The target is ribosome hibernation promoting factor: MKINLSGHHVEVNDSIKEHIEEKFSKIANHFPTLIALDVIISKEHHKHQVELTTTYEGGRISATGTDEVMYPAIASAAKKLDAALKHRKGQLKANLHTKPDPTTPEIAHEKVQEMNLA

The starting nanobody, numbered sequentially along its chain: DVQLVESGGGLVQPGGSLRLSCAASGFTSSLIEMSWFRQAPGKEREFIGAIVVSGGYTYYADSEKGRFTISRDNSKNTLYLQMNSLRPEDTAVYYCAAYSEDPDDPLDGSYYWGQGTLVTVSS

This is the structural model for those sequences.
């Protein structure tokens, strides 16, 4: 799984990238079809926000984590992404019996994450 | 198990300097990030700053005015907080914290706290 990492008001170095790669290799073990993960780490005011975006079985999945400290924010986002991927997997099993219309916004729109991550 | 032991607190005059230490020991998981917090009497605990263990990247709360410097001695597994130009409002209990991976849940980390060291800045 390829990881694309960027920072906004956060200096992203090789050691941060290595840590992220190790942490998300564990998610890749559960979801071996994942090809790429986009990671955005932002610092605003007094908090870090970590945004994760990937494609799973043709659908876009995203998750966010927030904390004053960077690595807890990464860990929070990772746990939410794992939960979102598990939920999407179960959703796709259910959809084998009841296909949604292509016009259903939550399936055709990246908003699937909002249903999974609230 | 994991232990964080702060030291170096005490009474200091306004305008003075003080260096706090936090010795980390007993980690069975990778120690990822260490941080400093403080809690003044009657106030919420306040984040000061942190250092990423690998690579030594440091960062501070937006409210930090550049009087404090975080560093780490990798050979001693010890975190430092250098505090300069101390003021009475810096009087607080200062806490060391550490983030490591949770051996029971590899997708989640564990956050550890020291018992704190008191810094009193008084004229």

All structures and binding outcomes here are computed predictions, and none has been measured.

## Variant 1: positions 52, 59 and 99

The binder changes V to P at position 52, Y to L at 59 and Y to R at 99. V52 touches target Y71, while Y59 rests on target H48 and M70 and hydrogen-bonds to the M70 backbone. Y99 covers target Y71, P72 and A75 and hydrogen-bonds to K23.

The variant ranks far lower than the starting design, which remains the current lead. No reliable complex is predicted. Losing both tyrosines may strip the interface, although proline could also distort CDR2.

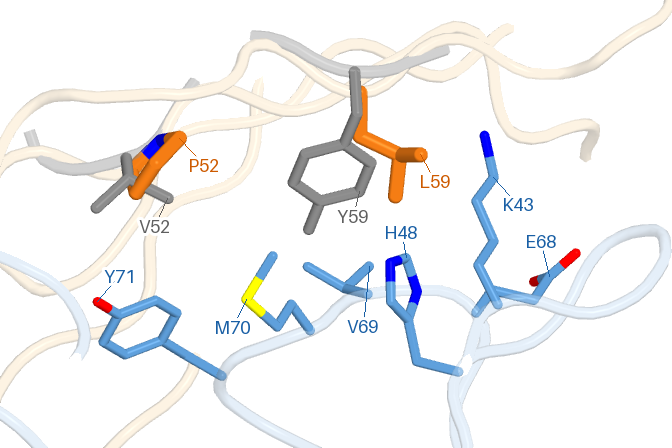
Y to L at 59 and V to P at 52, overlaid on the earlier pose near target H48, M70 and Y71, with old side chains gray, new ones orange and target residues blue. Dashes in these pictures mark polar contacts in a single prediction; only those that persist from model to model count as bonds in the text.

## Variant 2: position 32

The substitution is I to E at position 32, where the CDR1 isoleucine touches target H19 and Y71.

Computed binding goes up, making this the current lead. E32 retains Y71, while binder Y57 gains target I16 and binder Y111 gains target D67 and V69. The benefit may come from a subtle reseating of the binder.

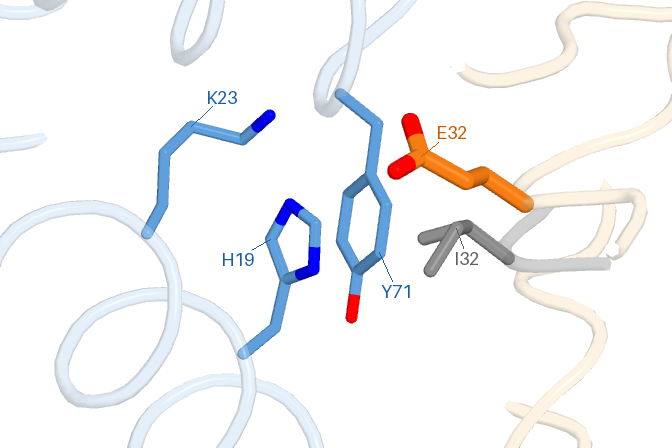
I to E at 32, beside target H19, K23 and Y71.

## Variant 3: positions 54, 57 and 107

This variant combines S to T at position 54, Y to F at 57 and L to W at 107. S54 makes a backbone hydrogen bond with target S15. Y57 bonds to the target E11 backbone and touches I16 and M70, while L107 meets target I27 and D82.

It underperforms badly in silico. W107 reaches target K23, F24, I27, A78 and K79, but T54 and F57 only graze the target. The lost CDR2 hydrogen bonds may outweigh anything tryptophan adds.

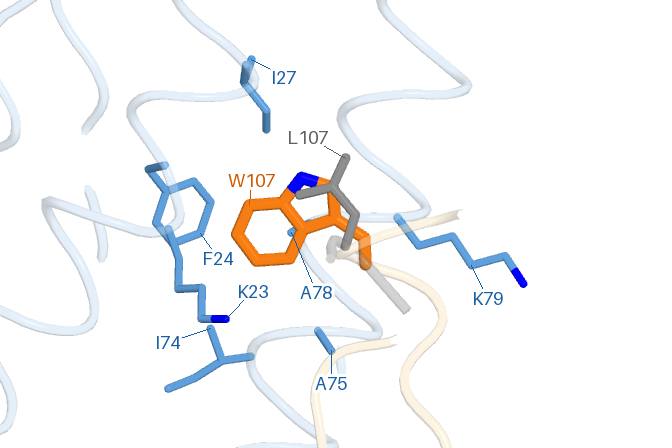
L to W at 107, among target K23, F24, I27, A78 and K79.

## Variant 4: position 55

G to S at position 55 replaces a glycine that just brushes target S15.

Computed binding goes down sharply. Serine adds no real contact, and binder Y57 slips off target E11 and M70. Glycine allows backbone angles that other residues resist, so this loop may depend on it.

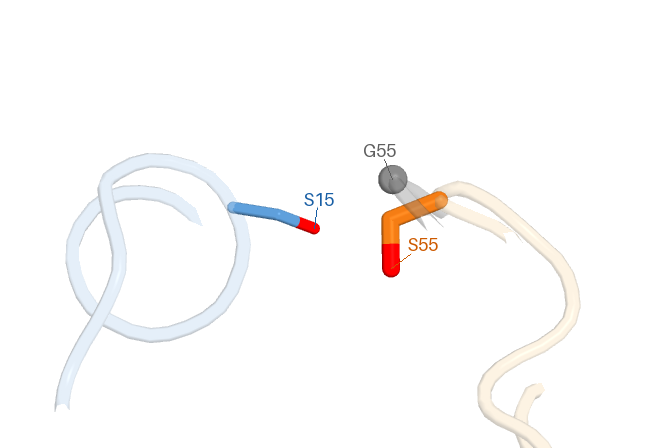
G to S at 55, next to target S15.

## Variant 5: positions 54 and 106

S to R at position 54 accompanies P to A at 106. The old residues form backbone hydrogen bonds with target S15 and K23 respectively, and P106 also touches target K26.

The pair is computed to be favorable and is carried forward. Those contacts survive, and R54 adds a salt bridge to target E22. That charge pairing is a plausible explanation, though neither substitution is tested alone.

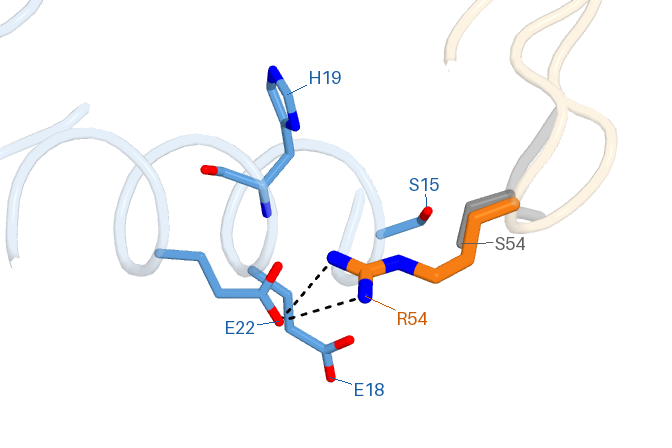
S to R at 54, with target S15, E18, H19 and E22.

## Variant 6: position 103

P to G at position 103 alters a CDR3 residue with no lasting target contact.

The ranking is essentially unchanged, and the current lead stays. Glycine finds no partner either, and binder Y99 loses target A75 at no evident cost. Proline's rigidity seems dispensable here.

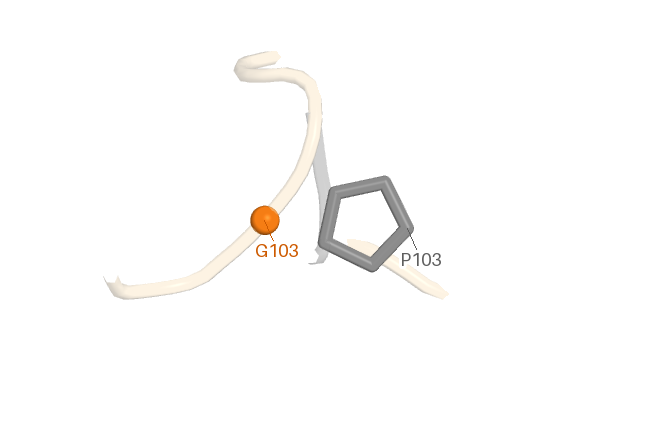
P to G at 103, with no target residue close enough to draw.

## Variant 7: positions 52, 57 and 111

The substitutions are V to I at position 52, Y to W at 57 and Y to R at 111. V52 touches target Y71, and Y57 lies against target E11, I16 and M70. Y111 hydrogen-bonds to target D67 and contacts V69 and P72.

This variant outperforms the current lead in silico and replaces it. I52 spans target I16 and Y71, W57 moves to target N13, and R111 forms a salt bridge with target D67 while keeping P72. Fuller hydrophobic packing and charge pairing may both help, despite binder E32 now sitting near the similarly charged target E22.

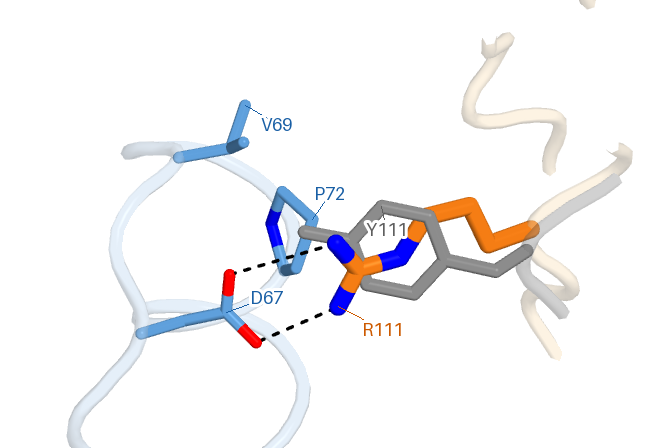
Y to R at 111, alongside target D67, V69 and P72.

## Variant 8: positions 32, 50 and 54

Next come E to N at position 32, A to L at 50 and R to S at 54. E32 touches target H19 and Y71, and A50 skims target V69. R54 bonds with target S15 and now pairs with both E18 and E22.

The combination is computed to be strongly unfavorable, and the model cannot place it reliably. Serine forfeits the salt bridges, yet earlier designs dock with S54, so crowding by L50 or the change at 32 probably contributes.

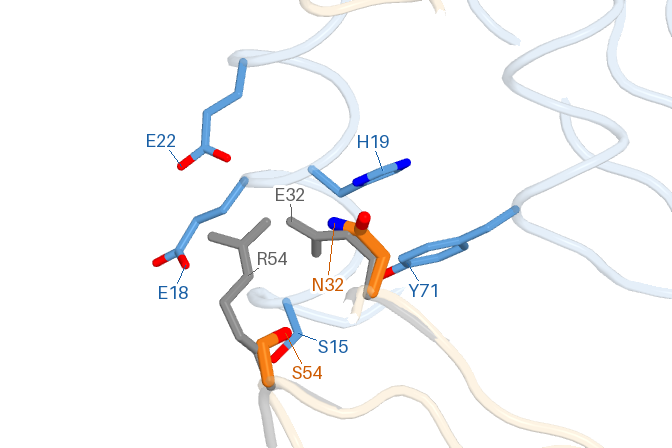
R to S at 54 and E to N at 32, overlaid on the earlier pose near target E18, H19, E22 and Y71.

## Variant 9: positions 52 and 99

I to V at position 52 is paired with Y to R at 99. I52 contacts target I16 and Y71, while Y99 engages target K23, Y71, P72 and A75.

Computed binding drops steeply. The binder docks differently, with V52 keeping Y71 and R99 only P72. Since valine serves in earlier leads, arginine is the likelier culprit: it removes an aromatic ring and puts positive charge where tyrosine meets target K23.

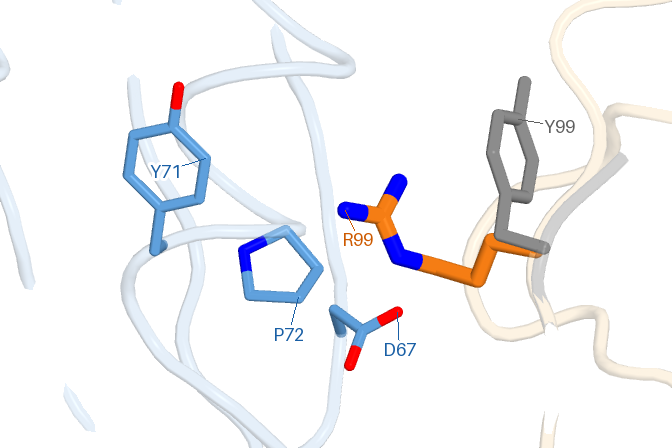
Y to R at 99 near target D67, Y71 and P72, with the old binder overlaid on the new pose.

## Variant 10: positions 59, 99 and 107

This variant carries Y to W at position 59, Y to F at 99 and L to Q at 107. Besides packing, the tyrosines hydrogen-bond to the target's M70 backbone and K23 respectively. L107 nestles among target K26, I27, A78 and D82.

It ranks much lower. Both hydrogen bonds vanish, W59 keeps only M70 and Q107 only I27, although F99 preserves the ring contacts. Polar glutamine may suit leucine's partly hydrophobic site poorly, but the effects cannot be separated.

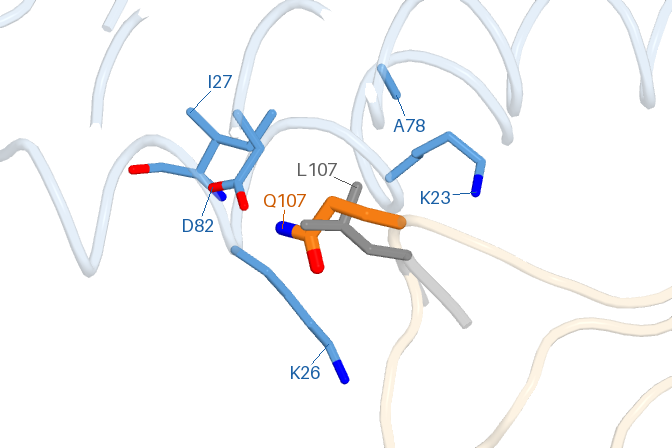
L to Q at 107, amid target K26, I27, A78 and D82.

## Variant 11: positions 59 and 99

Y to R at position 59 and Y to W at 99 again replace the tyrosines lying on target H48 and M70 and on target Y71, P72 and A75.

Computed binding holds about level, and the current lead is retained. R59 keeps M70 and W99 keeps the ring contacts, while binder P103 gains a backbone hydrogen bond with target K26. Both tyrosine hydrogen bonds are gone, suggesting that they are replaceable and casting more suspicion on Q107 in the previous variant.

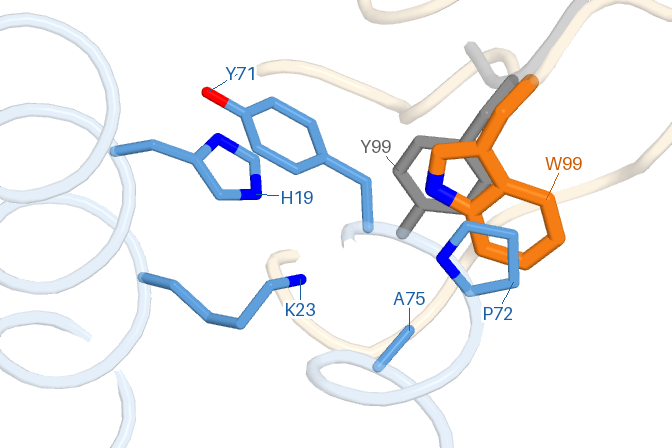
Y to W at 99, by target K23, Y71, P72 and A75.

## Variant 12: position 110

S to D at position 110 adds charge at a residue without a stable target partner.

The result is neutral in silico, and the substitution is not kept. D110 also stays unengaged, which probably explains the tolerance. Binder E32 is no longer close to target E22, with no apparent benefit.

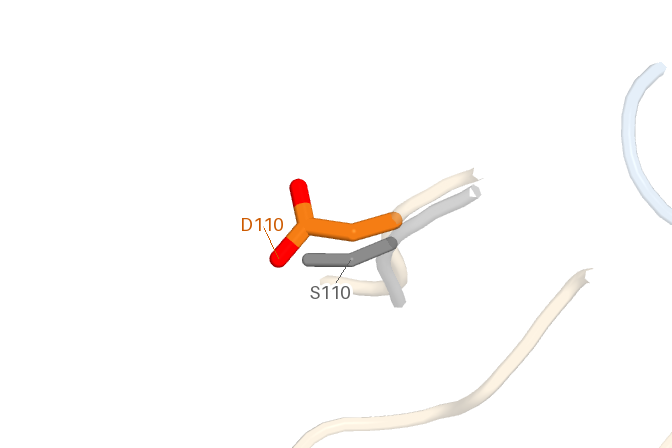
S to D at 110, with no target residue within drawing range.

## Variant 13: positions 33 and 105

E to L at position 33 comes with D to W at 105. E33 sits against target V69 and Y71 and hydrogen-bonds to the Y71 backbone, whereas D105 has no persistent contact.

The variant ranks far below the current lead. L33 retains the packing but cannot make the hydrogen bond, and W105 finds no partner. That lost bond is the likeliest cause, though tryptophan could affect CDR3 indirectly.

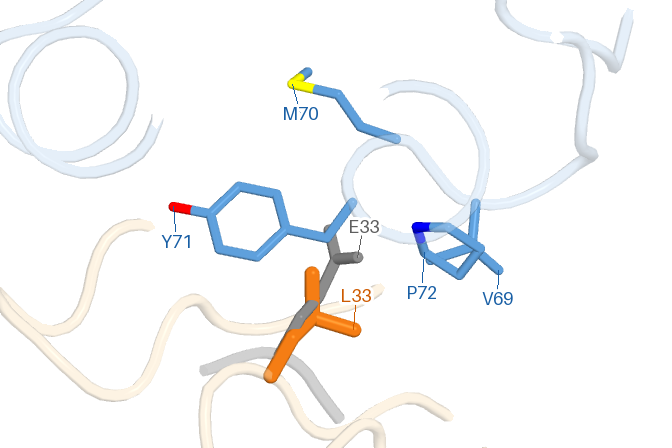
E to L at 33, near target V69, M70, Y71 and P72.

## Variant 14: positions 55 and 105

Here the substitutions are G to E at position 55 and D to A at 105. G55 lightly touches target S15, and D105 has no regular partner.

Computed binding goes down. E55 hydrogen-bonds to target N13 and S15 and A105 grazes target K26, but binder R54 loses its backbone bond with S15. As with serine, replacing this glycine may unsettle its neighbors, so new hydrogen bonds need not bring a net gain.

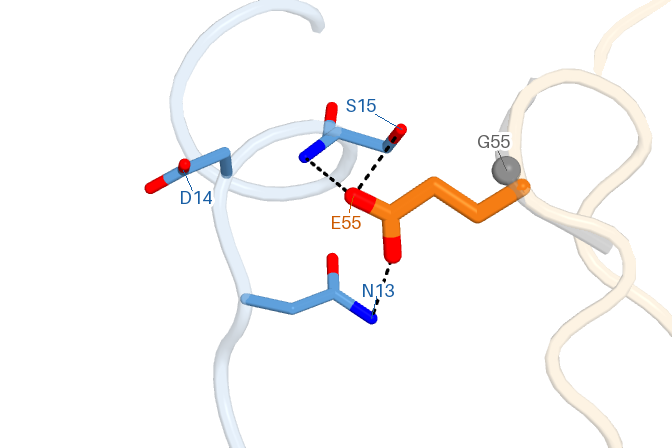
G to E at 55, beside target N13, D14 and S15.

## Variant 15: positions 33, 101 and 105

The binder takes E to H at position 33, E to D at 101 and D to N at 105. E33 bonds to the target Y71 backbone, E101 forms a salt bridge with target K23, and D105 is unengaged.

This set underperforms by a wide margin in silico. With no dependable pose, there are no new contacts to explain why. Histidine may fail to reproduce the backbone bond, and the shorter aspartate may not reach K23.

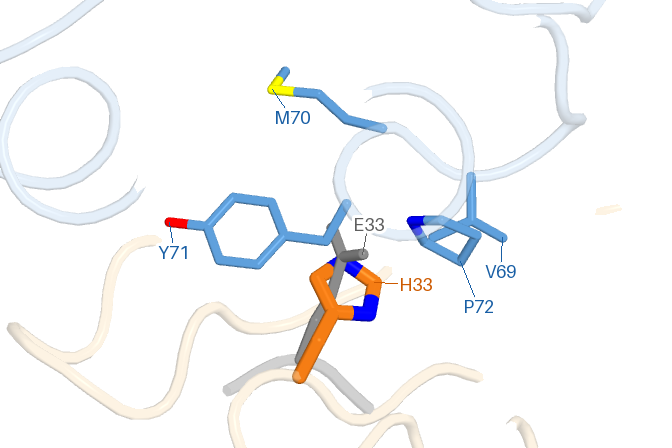
E to H at 33, with target V69, M70, Y71 and P72.

## What the target wants

The best design is variant 7, which ranks far higher than the start: DVQLVESGGGLVQPGGSLRLSCAASGFTSSLEEMSWFRQAPGKEREFIGAIIVRGGWTYYADSEKGRFTISRDNSKNTLYLQMNSLRPEDTAVYYCAAYSEDPDDALDGSRYWGQGTLVTVSS

It carries I to E at position 32, V to I at 52, S to R at 54, Y to W at 57, P to A at 106 and Y to R at 111.

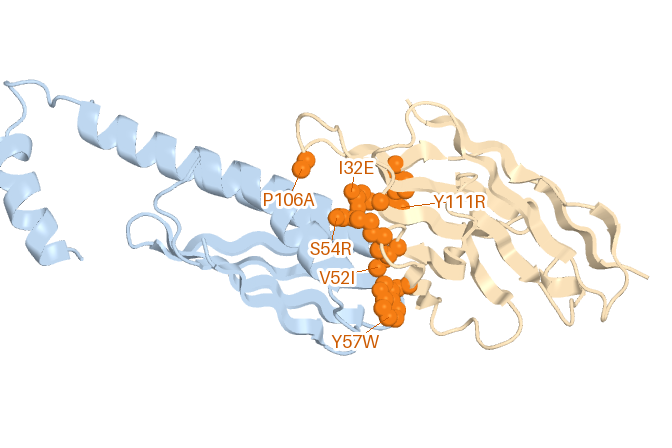
The whole final complex, with the target pale blue, the binder pale orange and side chains that differ from the start as orange spheres.

The predictions favor a binder that surrounds target V69 through P72. That means glutamate at binder position 33 for the Y71 backbone, an aliphatic residue at 52 and an aromatic ring at 99. Tyrosine at 59 covers target M70, although arginine is tolerated alongside W99, and glutamate is preferred to isoleucine at 32. Framework F37 and F47 support this patch, while leucine at 107 fits against target I27 and A78.

Around that core, the predictions favor complementary charges: binder R54 with target E18 and E22, R111 with target D67, R45 with target E68, E101 with target K23 and D62 with target K43. Binder positions 103 and 110 tolerate the substitutions tried.

The predictions argue against replacing binder G55. They also disfavor losing E33, placing arginine at 99, and putting glutamine or tryptophan at 107, though these warnings rest on combined substitutions.